# Nanobody design against an extradiol dioxygenase subunit

The target was subunit B of a class III extradiol ring-cleavage dioxygenase from Gammaproteobacteria, and the binder was a 122-residue nanobody. All structures and mutation effects described here were inferred from computational predictions, not measured.

Target sequence: MSNIAFVSHGGGPLPVLGDPAHTELVNTLKSLSTELPAKPSVIVVVSAHWETDGFEITASAQPDLLYDYYGFPDESYKLTYPALGAPELAQELTNKLSKNGIKARLNKVRGYDHGVFIPLMLMYPDASIPVLEVSVDNTLDPELHWKMGEELGRALPDDALIIGSGFSFHNMRAFFSPKTGSFKSVVNHFQTWLDDTITQESFSVEDVKERWKGWADIDGGRFCHPREEHLIPAIVCHGAAQKQGSAIPFEALGVEARHFKW

Starting nanobody: AVQLQASGGGFVQPGGSLRLSCAASGFLGFLKRVGWFRQAPGKEREFVSAIKPVTGTTYYADSVKGRFTISRDNSKNTVYLQMNSLRAEDTATYYCAADLVDDGEFDEPDYWGQGTQVTVSS

A model of the two together, with the target as the first chain:
């Protein structure tokens, strides 16, 4: 049973609005959720949409939603996901992270951004499991985020679910560009590199860490991620898992992408 | 595709005020910044002001700080530029612009509207 997943959460609220370009994303998220624990004690979401100096962890007992998008239909701003927070676990986690050299603090007021509530509405629609959101560090440093992953894996209960929420392809301008053969080849090269990095059993942990350090130098890396905040949660997930995982390919917005599970 | 329609230009005396509007239509969900540039005859286009629609964060060129105010009405997908204490040097064609990324300077927007003329003269 996998208890760590990286999800590509799509374009704002579009996955829950019935957008045809997100059909595979929706179906693969629902399929993925059947391979994850049905009732984890907590869901910890590392979200690409929260960048801070050091790491922040939500600590509200009843967080609101943060509708961090613009230009969508009115119903998008009325979506609900009434999952409770876990403020005691958040405090314990923050203490453990700090003790192990991770700059971390609580945020007692921030609600969940769409990187949290959109995939969870599809994967855990009852909203019956407590949720914590964790930021990415604004340096976007692979090595720091691998270490953050390691410390999350050690600090959380064995029955916790860790979700990294980003998108394995995140080039906003490219979604509106012609999808030529050259375009598809460049994207495929990097998505295949992600597959190899995350799934190849012959790679040691040290091989994987070195590959993550060099992701931006890989052909297609910066094309897929001109800025890497949507990739970084995958590194946290991989560091938490400390093992090779499985790839879940799909297409959204005319572009191939991945979820991963460990 | 995004279309930007700028309006509200006109003739005004020095010290006067105008309000420009930029109405956006099309696929807006991924816009990160919307703002204004201006170009006087014989000069290069220059940045005036920008706003992030999601957060409301605003930016101003030094030449307009304290006189111009950018604001938004997300229910109408419209951004406004309130221009007060207008001067002759504010005379220009004003262009609404938008980009899909927030990766530094707002100097090469992805989308441009048609210009609206502002003329400040006695």
């Amino acid at each position: 049973m996998s208890n760590i997943a990286f999800v590509s959460h799509g374009g704002g609220p579009l996955p829950v609005l019935g957008d045809p370009a997100h059909t595979e994303l929706v179906n693969t998220l629902k399929s993925l959720s059947t391979e994850l624990p049905a009732k984890p004690s907590v869901i910890v979401v590392v979200s690409a949409h929260w960048e801070t100096d050091g790491f922040e962890i939500t600590a509200s007992a009843q967080p609101d939603l943060l509708y961090d998008y613009y230009g969508f239909p009115d119903e998008s701003y009325k979506l609900t996901y009434p999952a409770l927070g876990a403020p005691e676990l958040a405090q314990e986690l923050t203490n453990k992270l700090s003790k192990n050299g991770i700059k971390a603090r609580l945020n007692k007021v921030r609600g969940y951004d769409h990187g949290v509530f959109i995939p969870l509405m599809l994967m855990y629609p009852d909203a019956s499991i407590p949720v914590l959101e964790v930021s990415v560090d604004n340096t976007l440093d692979p090595e720091l985020h691998w270490k953050m992953g390691e410390e999350l894996g050690r600090a959380l209960p064995d029955d916790a679910l860790i979700i990294g929420s980003g998108f394995s392809f995140h080039n906003m301008r490219a979604f509106f560009s012609p999808k030529t053969g050259s375009f598809k080849s460049v994207v495929n090269h990097f998505q295949t590199w992600l597959d190899d990095t995350i799934t190849q059993e012959s790679f040691s942990v040290e091989d994987v860490k070195e590959r993550w350090k060099g992701w931006a130098d890989i052909d297609g890396g910066r094309f897929c991620h001109p800025r890497e905040e949507h990739l970084i949660p995958a590194i946290v997930c991989h560091g938490a898992a400390q093992k090779q995982g499985s790839a879940i390919p799909f297409e959204a917005l005319g572009v191939e992408a991945r979820h991963f599970k460990w | 595709a995004v279309q930007l329609q700028a309006s509200g230009g006109g003739f005004v005396q020095p010290g006067g005020s105008l309000r420009l509007s930029c109405a956006a239509s099309g696929f807006l969900g991924f816009l990160k910044r919307v703002g204004w540039f201006r170009q006087a005859p014989g000069k290069e286009r220059e940045f005036v002001s920008a706003i992030k629609p999601v957060t409301g964060t605003t930016y101003y060129a030094d030449s307009v700080k304290g006189r111009f105010t950018i604001s938004r009405d997300n229910s109408k997908n419209t951004v406004y530029l309130q221009m007060n204490s207008l001067r002759a040097e504010d005379t220009a064609t004003y262009y609404c612009a938008a980009d899909l990324v927030d990766d530094g300077e707002f100097d090469e927007p992805d989308y441009w509207g048609q210009g609206t003329q502002v003329t400040v003269s006695s």

Residues are numbered sequentially along each chain, without an antibody scheme. The target site combined helical residues (L14, M172, R173 and F176) with loop residues, including G11, the stretch from D68 to F72, P226 and R227.

In the starting model, the nanobody's F27 and F30 in CDR1 lay against a largely nonpolar patch around target F176. P53 and V54 in CDR2 met target Y70, as did framework residue N74, while L100, V101 and D110 in CDR3 gathered around target R173. Each variant was made from, and compared with, the best design so far, called the incumbent. All mutations were in the nanobody.

## The helix around R173

The first variant, D to A at position 110, scored below the starting design and was dropped. The aspartate had rested against target R173 and formed a salt bridge with it. Alanine can supply neither that charge nor that reach, a plausible cause, although the variant could not be placed reliably on the target.

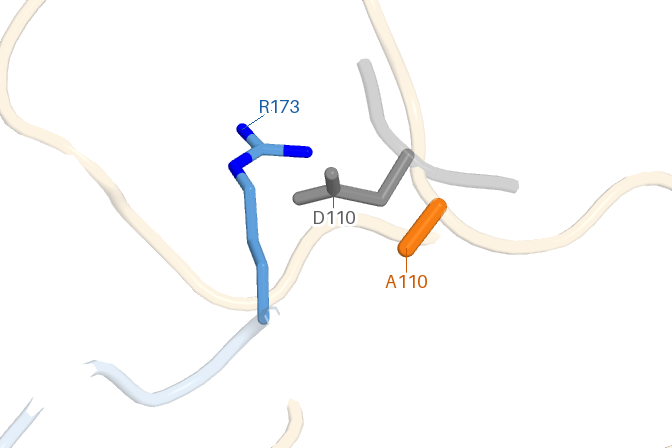
D to A at position 110 beside target R173, with the old side chain in gray, the new one in orange and the target in blue. These views use one predicted model apiece and draw its polar contacts as dashes; the description keeps to bonds found in a majority of the models.

Combining F to T at position 30 with L to M at position 100 also lowered predicted affinity. Both original side chains had touched target M172 and F176, with F30 also reaching G11 and L100 reaching R173. A small polar threonine would probably cover this patch poorly, but the new binding arrangement was uncertain and neither mutation was tried alone.

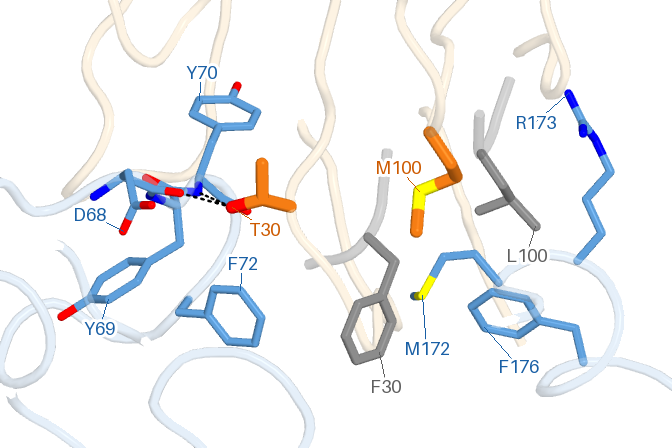
F to T at position 30 and L to M at position 100, with target residues including M172, R173 and F176.

## CDR1, CDR2 and the Y70 loop

A variant carrying P to W at position 53 and V to N at position 54 scored far below the incumbent. The proline had contacted target Y70, and the valine had lain along D68, Y69 and Y70. No dependable pose emerged. Either the bulk of tryptophan or the polarity of asparagine might have spoiled the fit.

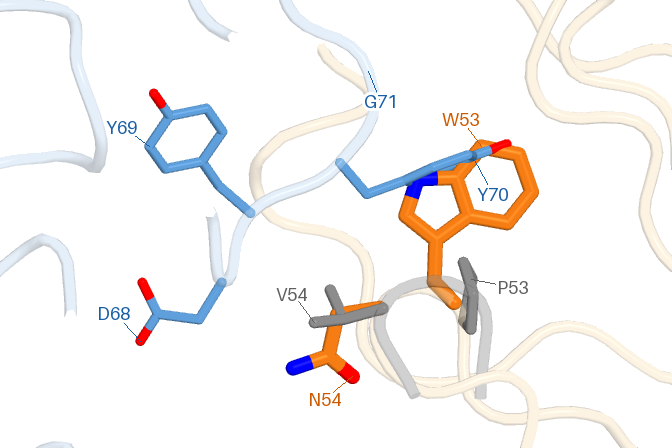
P to W at position 53 and V to N at position 54, laid onto the earlier design's pose beside target D68 through G71.

Predicted affinity was much lower with G to R at position 29 and F to L at position 30. The glycine had only grazed target Y70, G71 and F72, and there may have been no room for arginine. Leucine removed the ring that had met target G11, M172 and F176. With two mutations and no trustworthy pose, the cause remained open.

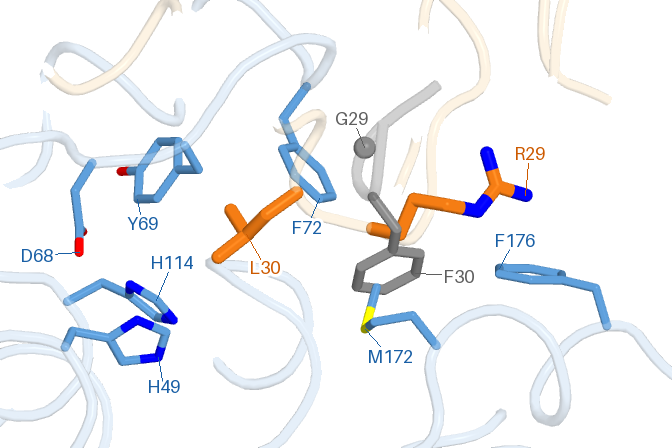
G to R at position 29 and F to L at position 30, with target residues including Y69, F72, M172 and F176.

P to L at position 53 scored far above the starting design, and this variant became the incumbent. Like proline, leucine lay against target Y70. Elsewhere, nanobody F30 gained contact with target L14, and framework N77 formed a hydrogen bond to Y70. A longer nonpolar side chain on a less constrained backbone may have let the whole interface settle more closely.

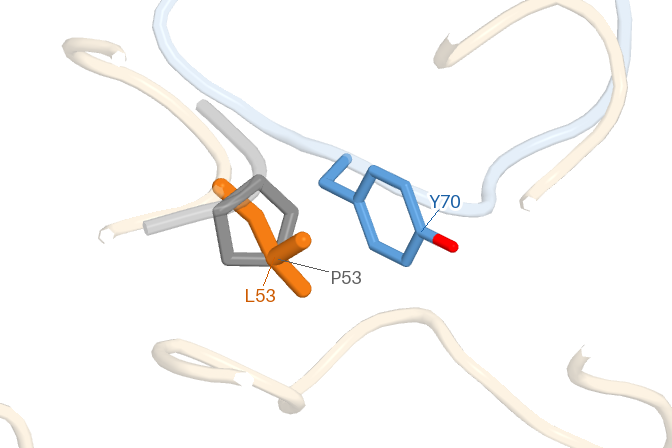
P to L at position 53 beside target Y70.

L to I at position 28 gave lower predicted affinity and was not kept. Leucine had brushed target Y70 and G71, whereas isoleucine sat more firmly against G71. These contacts did not explain the decline.

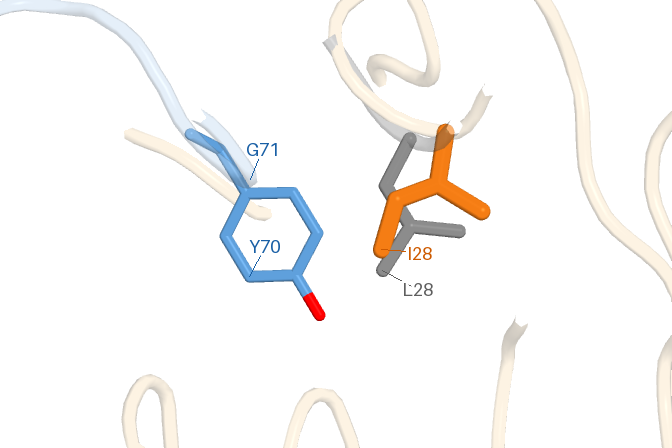
L to I at position 28 beside target Y70 and G71.

## CDR3 and the target's arginines

With V to M at position 34 and D to Y at position 110, predicted affinity was higher, and both mutations were carried forward. Neither residue at position 34 made lasting contact with the target. Tyrosine gave up the salt bridge to target R173 but lay against both R173 and F176. Nanobody E108 gained a backbone hydrogen bond to R173, while nanobody F27 lost contact with F176 and V101 with R173. This variant could not show which mutation was responsible.

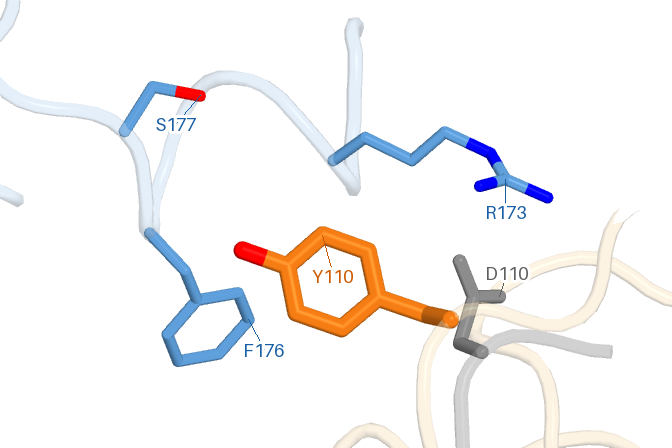
D to Y at position 110 with target R173, F176 and S177.

D to Y at position 103 scored above the incumbent and was adopted. The aspartate had touched target R227 and formed a salt bridge with it; tyrosine kept the contact without the charge. An aromatic ring can lie along arginine's flat guanidinium group, which may have been worth more here than an ion pair competing with water.

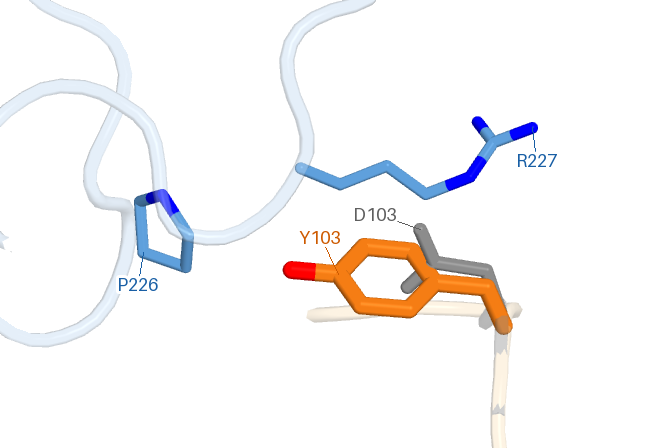
D to Y at position 103 beside target P226 and R227.

Together, D to P at position 99 and Y to R at position 111 made predicted affinity much lower. The aspartate had formed a salt bridge with target R173, and the tyrosine had skimmed F176. The variant's placement was unreliable. Possible causes included the missing negative charge, a loop distorted by proline, and a new positive charge near R173.

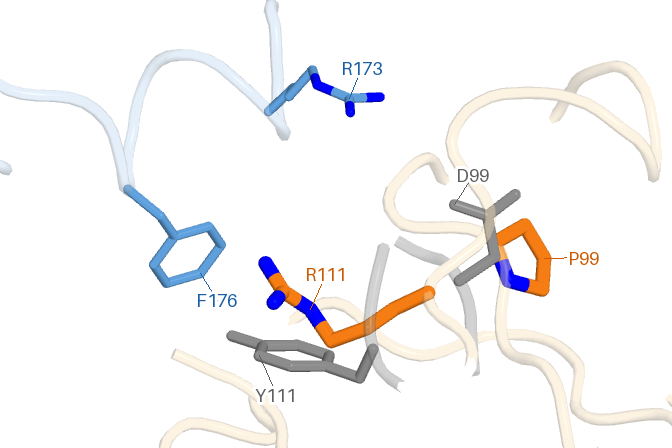
D to P at position 99 and Y to R at position 111, with target R173 and F176.

## Contacts at G71, R173 and R227

The variant with L to H at position 28 scored far below the incumbent. Histidine pressed against target G71, where leucine had made only light contact, and two interactions with target Y70 disappeared: the packing of nanobody L31 and the hydrogen bond from N77. Since isoleucine had also increased contact with G71 and scored below leucine, position 28 may have mattered mainly for the shape of CDR1.

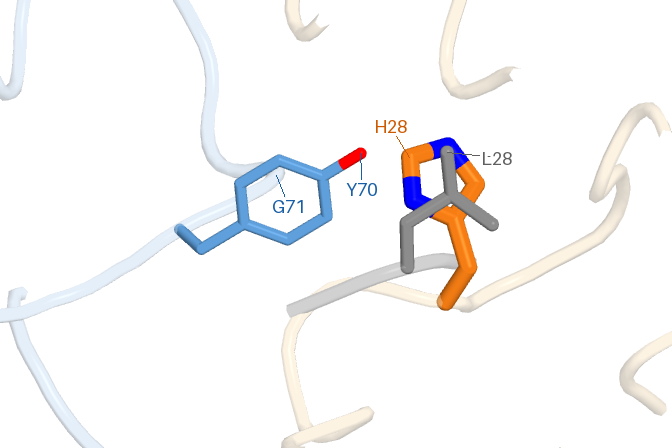
L to H at position 28 beside target Y70 and G71.

Reverting Y to D at position 110 left predicted affinity about the same, so tyrosine stayed. Position 110 regained its salt bridge to target R173 and lost contact with F176. Nanobody V101 touched R173 again, while L100 left target M172 and E108 lost its backbone hydrogen bond. The two arrangements appeared comparable, suggesting that M34 might have contributed to the earlier gain, though it was never tried alone.

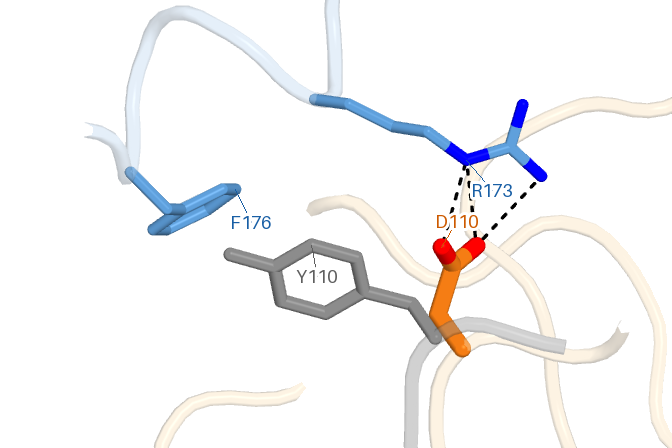
Y to D at position 110 with target R173 and F176.

Y to Q at position 103 scored below the incumbent. Glutamine still lay against target R227, so contact alone did not account for the difference. Tyrosine had now scored above both an acidic and a neutral polar residue, consistent with a preference for a broad ring at this arginine.

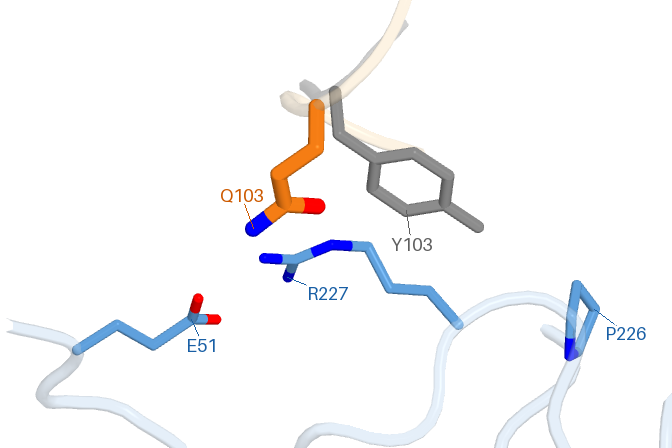
Y to Q at position 103 with target E51, P226 and R227.

## The rings of Y70 and F176

For L to D at position 53, predicted affinity was much lower. Aspartate still touched target Y70, but nanobody L31 no longer did. A carboxylate is costly to strip of water and was probably a poor substitute for leucine against the ring.

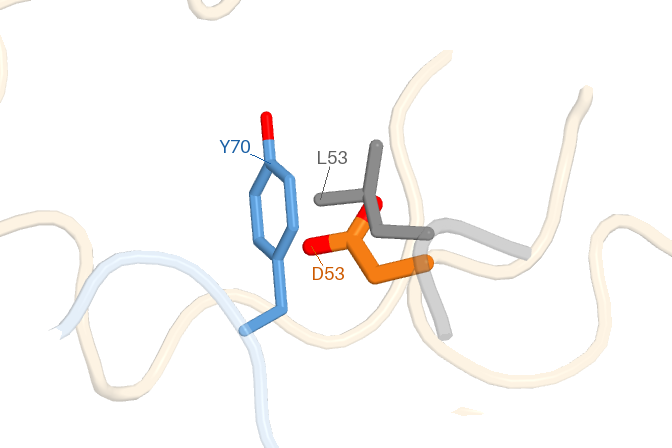
L to D at position 53 beside target Y70.

L to D at position 31 likewise scored far below the incumbent. This leucine had also rested on target Y70, and the variant had no well-defined pose. The result suggested that Y70 favored nonpolar partners from CDR1 as well as CDR2.

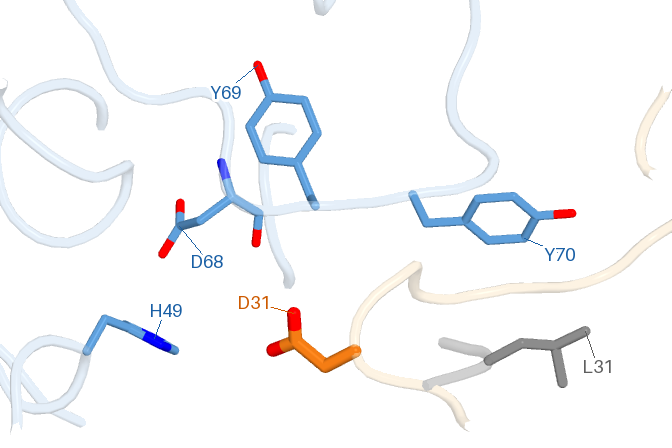
L to D at position 31, laid onto the earlier design's pose near target H49, D68, Y69 and Y70.

Y to F at position 111 scored about level with the incumbent and was not adopted. Phenylalanine settled against target F176, which tyrosine had only grazed, and nanobody F30 gained contact with target F175. The added packing brought no clear predicted benefit.

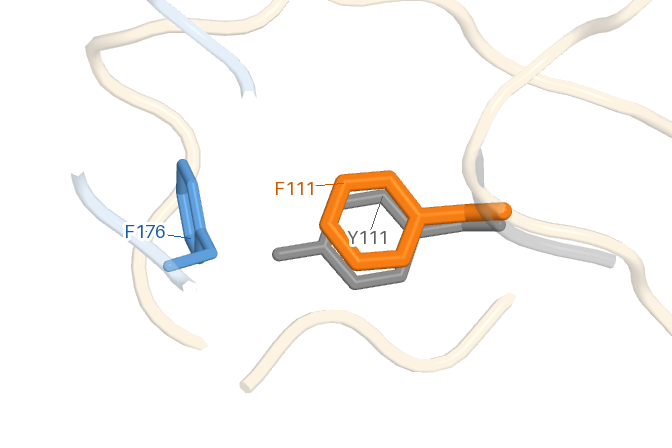
Y to F at position 111 beside target F176.

## The complete interface

The best design scored far above the start and had a confidently predicted interface. It carried V to M at position 34, P to L at position 53, and D to Y at both positions 103 and 110.

Final nanobody: AVQLQASGGGFVQPGGSLRLSCAASGFLGFLKRMGWFRQAPGKEREFVSAIKLVTGTTYYADSVKGRFTISRDNSKNTVYLQMNSLRAEDTATYYCAADLVDYGEFDEPYYWGQGTQVTVSS

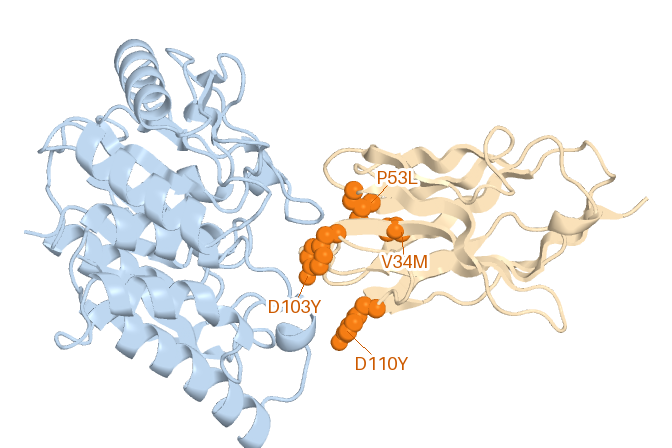
The final complex, with the target in pale blue, the nanobody in pale orange and side chains that differ from the start as orange spheres.

The predictions favored nonpolar packing around target Y70, with leucine at nanobody positions 31 and 53, supported by framework N74 and N77 and by V54 on the adjoining target residues. The patch around target M172 and F176 was covered by an aromatic F30 and an aliphatic L100, although these, like V54, were changed only in double mutants. Target R227 favored tyrosine at position 103. Target R173 kept an acidic partner in D99 and accepted either tyrosine or aspartate at position 110.

The predictions disfavored aspartate at position 31 or 53, isoleucine or histidine at 28, glutamine or aspartate at 103, and alanine at 110. They also argued against the paired replacements tried at 29 and 30, 30 and 100, 53 and 54, and 99 and 111. Extra contacts or salt bridges did not by themselves mean higher predicted affinity.